Our starting design is a 124-residue nanobody that sits against the strands and loops of a pentapeptide repeat-containing protein from Limosilactobacillus oris. Every structure and outcome here is a computed prediction rather than an experimental measurement.

The target: MVKTYEDQEFNQVTQGATELSDLKFVDCQFNNCRFEDLTLTNVQLQECSFRHCTIANVTTTFSAGRNLQFEQCNLIGISWGELVIDKYSLVIDRLTNSLLKYNNFIGMELPNFSFTTNEILNSNFEDCNLQKAQFNGCELADTQFISDDLRRADFTADIKIK

The starting nanobody: QVQLVESGGGSVQAGGSLRLSCAASGSTYSLLAMAWFRQAPGKGREGVAVIGKRKFYEDAVKGRFTISQDNAKNTLYLQMNSLKPEDTAMYYCAAMYLNDDDDDDDDYDWENYWGQGTQVTVSS

Numbering runs sequentially along each chain, without an antibody scheme. Trp110, in the nanobody's CDR3 loop, lies across the target's strands. The target's Phe62 nestles among nanobody residues Ala33, Ala35, Phe37, Val50, Ala94 and Met96, while framework Arg45 forms a salt bridge with target Asp22. All mutations are in the nanobody, and each mutant is compared with its parent, the best design so far.

In CDR3, Met96 rests against target Phe62 and Ile85, while Asp109 makes a salt bridge with target Lys24 and a hydrogen bond to Gln46. Is the Met96Gly, Asp109Tyr mutant worse at binding than the parent? Yes, it is predicted to be far worse, and no reliable pose emerges. Glycine removes a hydrophobic side chain and tyrosine removes a paired charge, so either could be responsible.

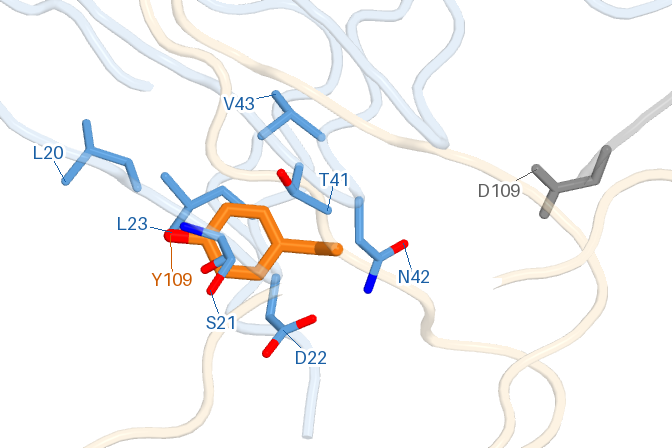
Asp109Tyr is laid onto the parent's pose near target Asp22, Thr41 and Asn42, with the old side chain gray, the new one orange and target residues blue. Here and below, any dashes link polar atoms that lie close in one sampled model; the text counts only contacts that most of the models share.

Phe56, in CDR2, touches target Thr61. Trp110 covers target Gln44, Gln46, Ala64, Gly65, Arg66 and Ile85 and hydrogen-bonds to Asp86. Is the Phe56Leu, Trp110Met mutant a stronger binder than the parent? No, it is computed to be much weaker, and its placement is uncertain. Both positions stay hydrophobic but lose their rings, which suggests that hydrophobicity alone is not enough.

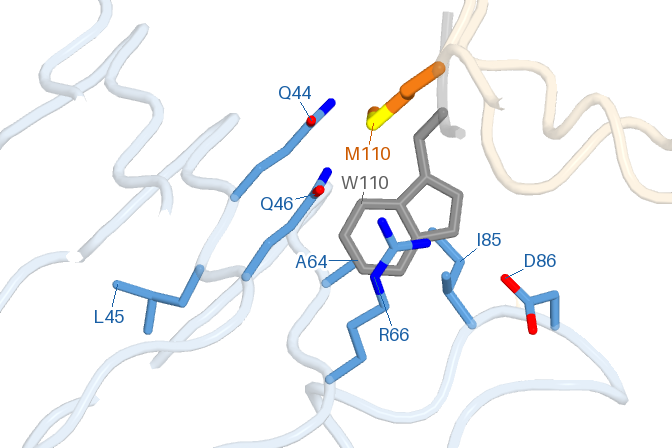
Trp110Met is overlaid on the parent's pose beside target Gln44, Arg66 and Asp86.

Arg54, in CDR2, only grazes target Glu82, whereas Trp110 has that broad footprint. Would the Arg54Lys, Trp110Ser mutant be preferred for engaging the target? No, the parent is expected to bind far better. The mutant finds no convincing seat. Lysine preserves the charge, making the small serine the likelier culprit, although this pair cannot prove it.

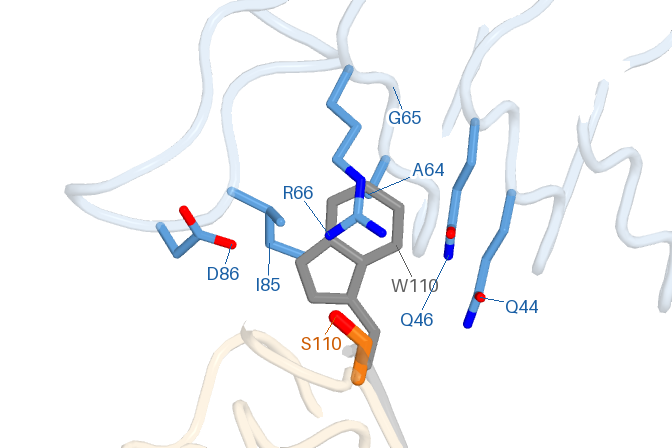
Trp110Ser is superimposed on the parent's pose among target Gln46, Ala64 and Ile85.

Now consider Trp110 by itself, with its ring on the strands and its bond to target Asp86. If Trp110Leu goes into the nanobody, is the complex more or less stable? Far less stable, by prediction, and without a dependable pose. This time the loss belongs to one mutation. Leucine probably fails because it offers neither the broad, flat surface of the indole ring nor its hydrogen-bond donor.

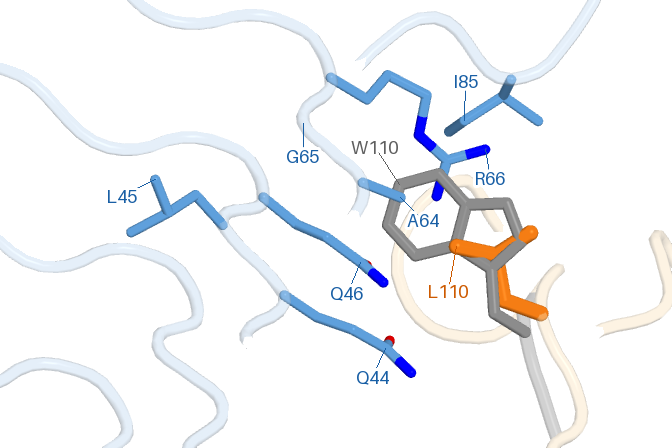
Trp110Leu appears with target Gln44, Gln46, Ala64 and Arg66.

Ser30, in CDR1, has no lasting contact, and Lys53, in CDR2, just brushes target Val84 and Gly107. If Ser30Glu and Lys53Arg are the only differences from the parent, does binding stay the same? No, predicted binding increases, and both mutations are carried forward. Glu30 hydrogen-bonds to target Tyr88, while Arg53 leans on target Val84 and bonds to the backbone of Gly107. The longer side chains seem to reach new partners, though we cannot divide the credit.

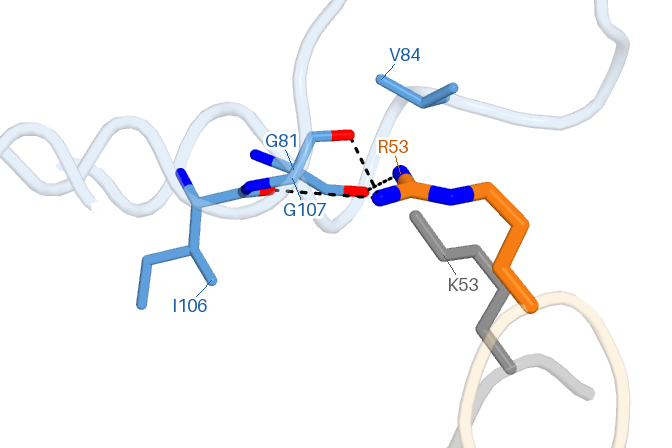
Lys53Arg is shown near target Val84, Ile106 and Gly107.

In this new parent, Phe56 still meets target Thr61, and Trp110 adds a backbone hydrogen bond with target Gln44 to its earlier contacts. Does the Phe56Asn, Trp110Gly mutant bind worse? Yes, far worse in the prediction, with no trustworthy arrangement on the target. Losing the whole tryptophan side chain could well account for this, leaving the effect of Asn56 unknown.

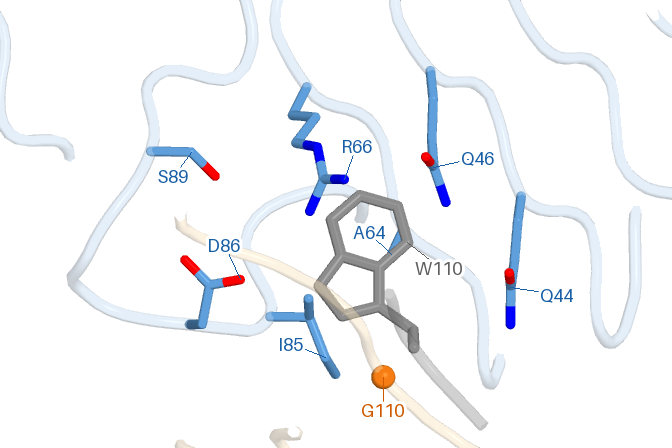
Trp110Gly is placed on the parent's pose beside target Gln44, Arg66 and Asp86.

Tyr108, in CDR3, makes a backbone hydrogen bond to target Arg66, and Phe56 lies against target Thr61. Is the Phe56Val, Tyr108Leu mutant a stronger binder? No, its modelled binding is much weaker and its pose unresolved, even with Trp110 present. Leucine could in principle keep a backbone bond, so perhaps the tyrosine ring supports the loop, or valine is too short at position 56.

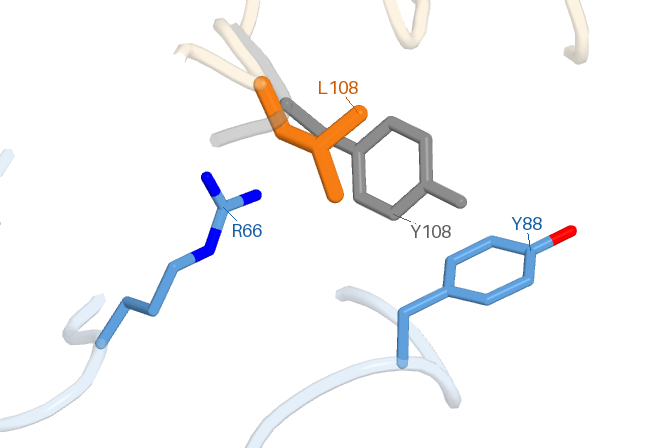
Tyr108Leu is drawn with target Arg66 and Tyr88.

Leu32, in CDR1, contacts target Ile85 and Asp86, and Val50, in CDR2, helps enclose target Phe62. Would the Leu32Phe, Val50Ser mutant be preferred over the parent? No, the parent is predicted to bind far better. With no settled pose to inspect, we can only infer that the larger ring crowds the target's loop or that polar serine makes a poor neighbour for its Phe62.

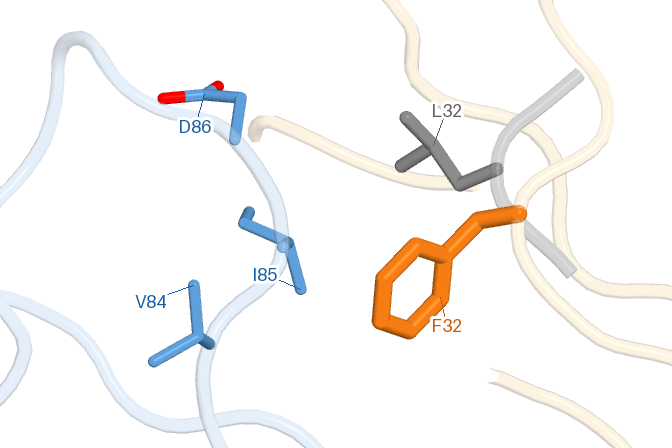
Leu32Phe is seen beside target Val84, Ile85 and Asp86.

Back in CDR3, Leu98 touches target Tyr88 and Asn112 hydrogen-bonds to target Asn42. With Leu98Trp and Asn112Lys, is the complex more or less stable? It is computed to be much less stable, and the nanobody cannot be placed with confidence. Both replacements are larger and one adds a charge, so either may be hard to accommodate.

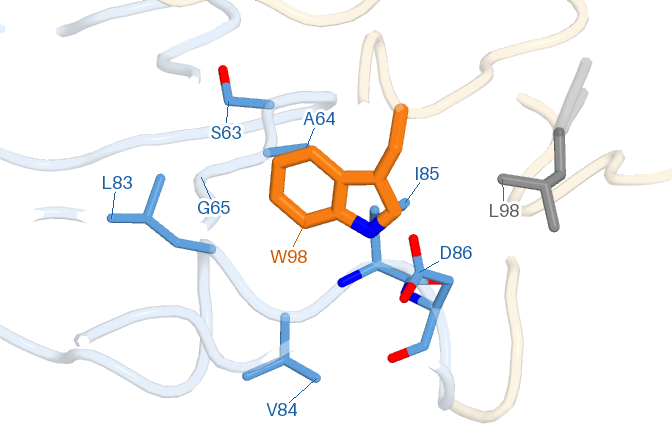
Leu98Trp is laid onto the parent's pose near target Ala64, Val84 and Ile85.

Recall that Arg53 touches target Val84 and bonds to the backbone of Gly107. If Arg53Thr is the only change, does binding stay the same? Yes, it is predicted to be about the same, and the parent is kept. Thr53 makes no steady contact, and Phe56 also leaves target Thr61. The arginine's contacts therefore look dispensable here, which hints that Glu30 matters more in the earlier gain.

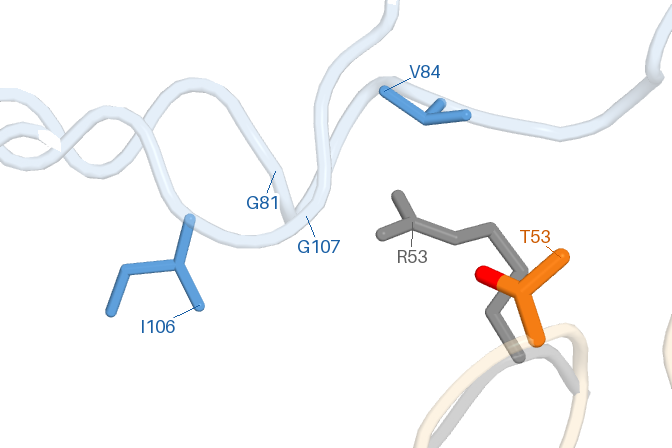
Arg53Thr is shown with target Gly81, Val84 and Gly107.

Return to Phe56, against target Thr61, and Trp110, spread over the strands and bonded to target Asp86. Is the Phe56Tyr, Trp110Phe mutant worse at binding? Yes, it is predicted to be worse, though the drop is smaller than with the other replacements of Trp110. Tyr56 bonds to the backbone of target Gly81 and touches Glu82. Phe110 keeps much of the footprint but loses target Gly65, Ile85 and the hydrogen bond to Asp86, and the nanobody's Leu32, Ala33 and Arg53 also shed contacts. A smaller ring may be a partial substitute for tryptophan, although Tyr56 complicates that reading.

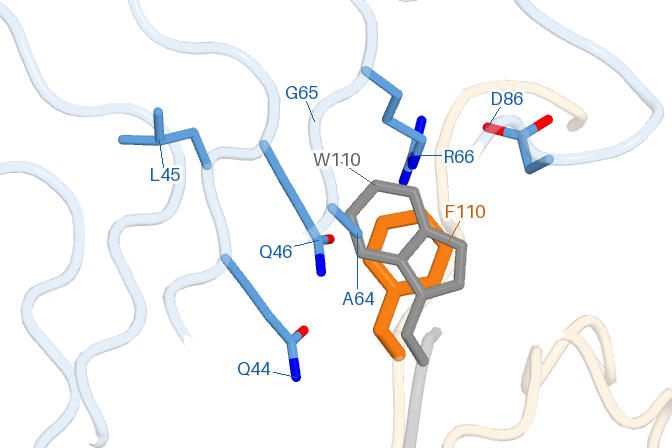
Trp110Phe appears among target Gln44, Gln46, Arg66 and Asp86.

Gly52, in CDR2, has no side chain and no persistent contact. Is the Gly52Asn mutant a stronger binder than the parent? Yes, it is predicted to be stronger, and it becomes the new parent. Asn52 only skims target Glu82 and Val84, which hardly explains the gain. Elsewhere, nanobody Leu32 trades target Ile85 for Val84, Phe56 trades target Thr61 for Glu82, Met96 gains target Ala64, and Arg53 leaves target Val84. Replacing a flexible glycine may help the loop settle differently.

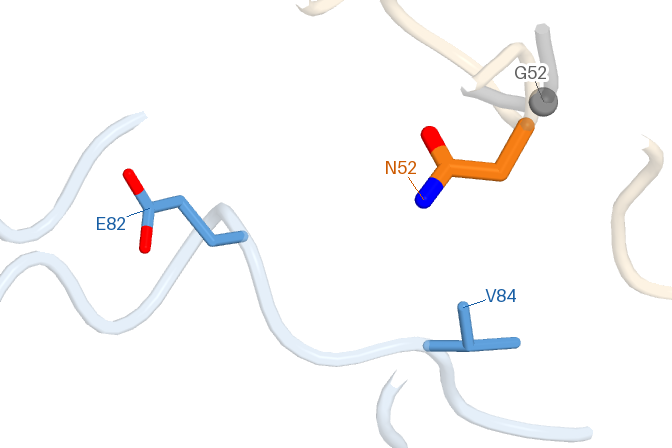
Gly52Asn is drawn beside target Glu82 and Val84.

Glu58, in CDR2, has no regular partner, while Asn112 bonds to target Asn42. Would the Glu58Ala, Asn112Thr mutant be preferred for engaging the target? Yes, it is expected to bind better, and both mutations join the parent. Ala58 now meets target Phe62, while Thr112 gives up the hydrogen bond and lightly brushes target Gln44. Nanobody Phe56, Met96 and Trp110 pick up target Thr61, Gln44 and Ile85 respectively, as Leu32 leaves target Val84 and Ala33 and Ala35 leave target Phe62. A methyl group plausibly suits that ring better than a carboxylate does, but neither mutation is tested alone.

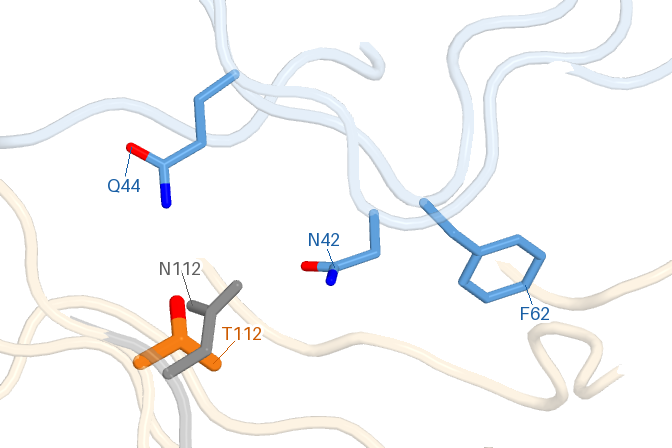
Asn112Thr is shown near target Asn42, Gln44 and Phe62.

Ala33, in CDR1, now rests against target Val84. If Ala33Trp goes in, is the complex more or less stable? Much less stable, according to the prediction. The tryptophan touches the same valine without gaining a partner, and Met96 loses target Ala64. These modest contact changes do not explain so large a drop, but the position may have little room for bulk.

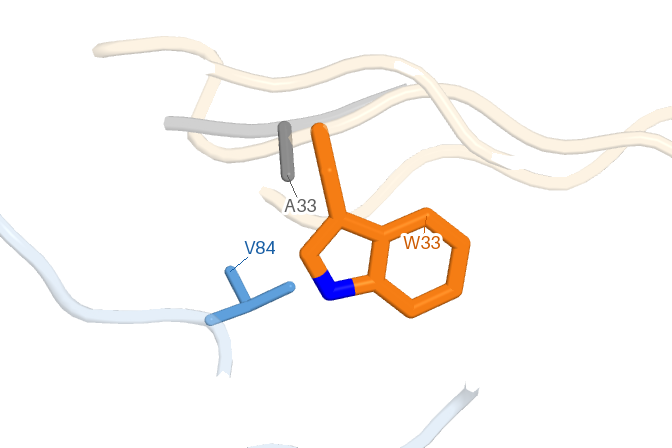
Ala33Trp is seen with target Val84.

Glu30 now forms a salt bridge with target Lys87, besides touching and hydrogen-bonding to Tyr88. Leu98 lies against target Asp86 and Tyr88. With Glu30Lys and Leu98Phe as the only changes, does binding stay the same? No, predicted binding decreases. Phe98 keeps the same partners, Lys30 still bonds to target Tyr88, and Leu32 gains target Val84. However, a positive charge now faces target Lys87. Repulsion is the likely cause, though the larger Phe98 may contribute.

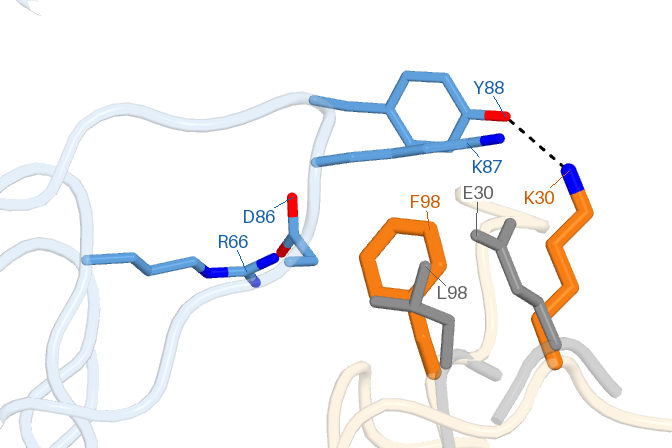
Leu98Phe and Glu30Lys appear with target Arg66, Asp86, Lys87 and Tyr88.

In this parent, Arg53 touches target Ile85, and Phe56 spans target Thr61, Gly81 and Glu82. Is the Arg53Trp, Phe56Leu mutant worse at binding? Yes, it is computed to be worse. Trp53 meets target Val84 and Asp86, while Leu56 no longer reaches target Gly81. Met96 trades target Ala64 for Ile85 and Thr112 bonds to target Gln44, but nanobody Ala33 and Asn52 both lose target Val84. The tryptophan may displace those neighbours, or leucine may fill its place less well than phenylalanine.

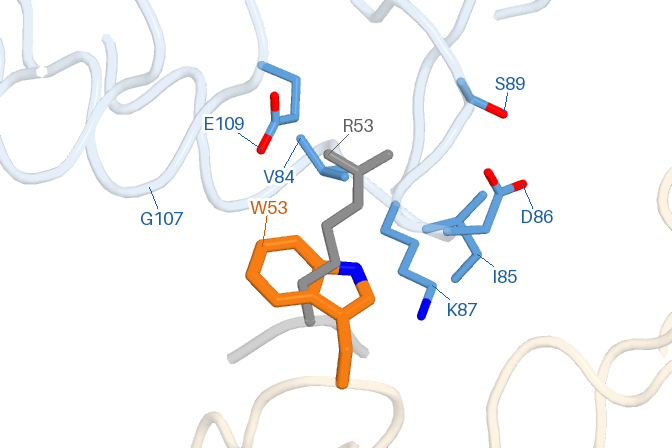
Arg53Trp is drawn near target Val84, Ile85 and Asp86.

The best design overall carries Ser30Glu, Gly52Asn, Lys53Arg, Glu58Ala and Asn112Thr. It is predicted to bind far better than the start, with a confidently modelled interface.

Its sequence: QVQLVESGGGSVQAGGSLRLSCAASGSTYELLAMAWFRQAPGKGREGVAVINRRKFYADAVKGRFTISQDNAKNTLYLQMNSLKPEDTAMYYCAAMYLNDDDDDDDDYDWETYWGQGTQVTVSS

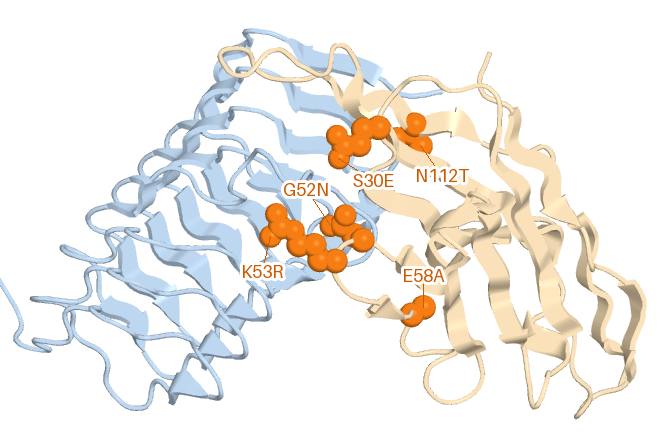
The whole final complex shows the target in pale blue and the nanobody in pale orange, with side chains that differ from the start as orange spheres.

So what does this target want from a binder? The predictions most clearly favor tryptophan at position 110, covering the strands and bonding to target Asp86; every mutant that replaces it fares worse. They favor nonpolar company for target Phe62, supplied by Phe37, Val50 and Ala58, and the best design retains Phe56, Met96 and Leu98 for further packing. Its charges are largely complementary, with nanobody Glu30, Arg45, Arg54 and Asp109 meeting target Lys87, Asp22, Asp127 and Lys24 respectively, although Asp107 sits near target Glu47.

At position 52, the predictions prefer asparagine to glycine, and in the final complex it touches target Val84 and bonds to the backbone of Ile85. Position 53 tolerates threonine where tested, and position 112 can do without its original hydrogen bond. The predictions argue against shrinking Trp110, against tryptophan's bulk at position 33 and, less certainly, against a positive charge at position 30 or a polar side chain at position 50.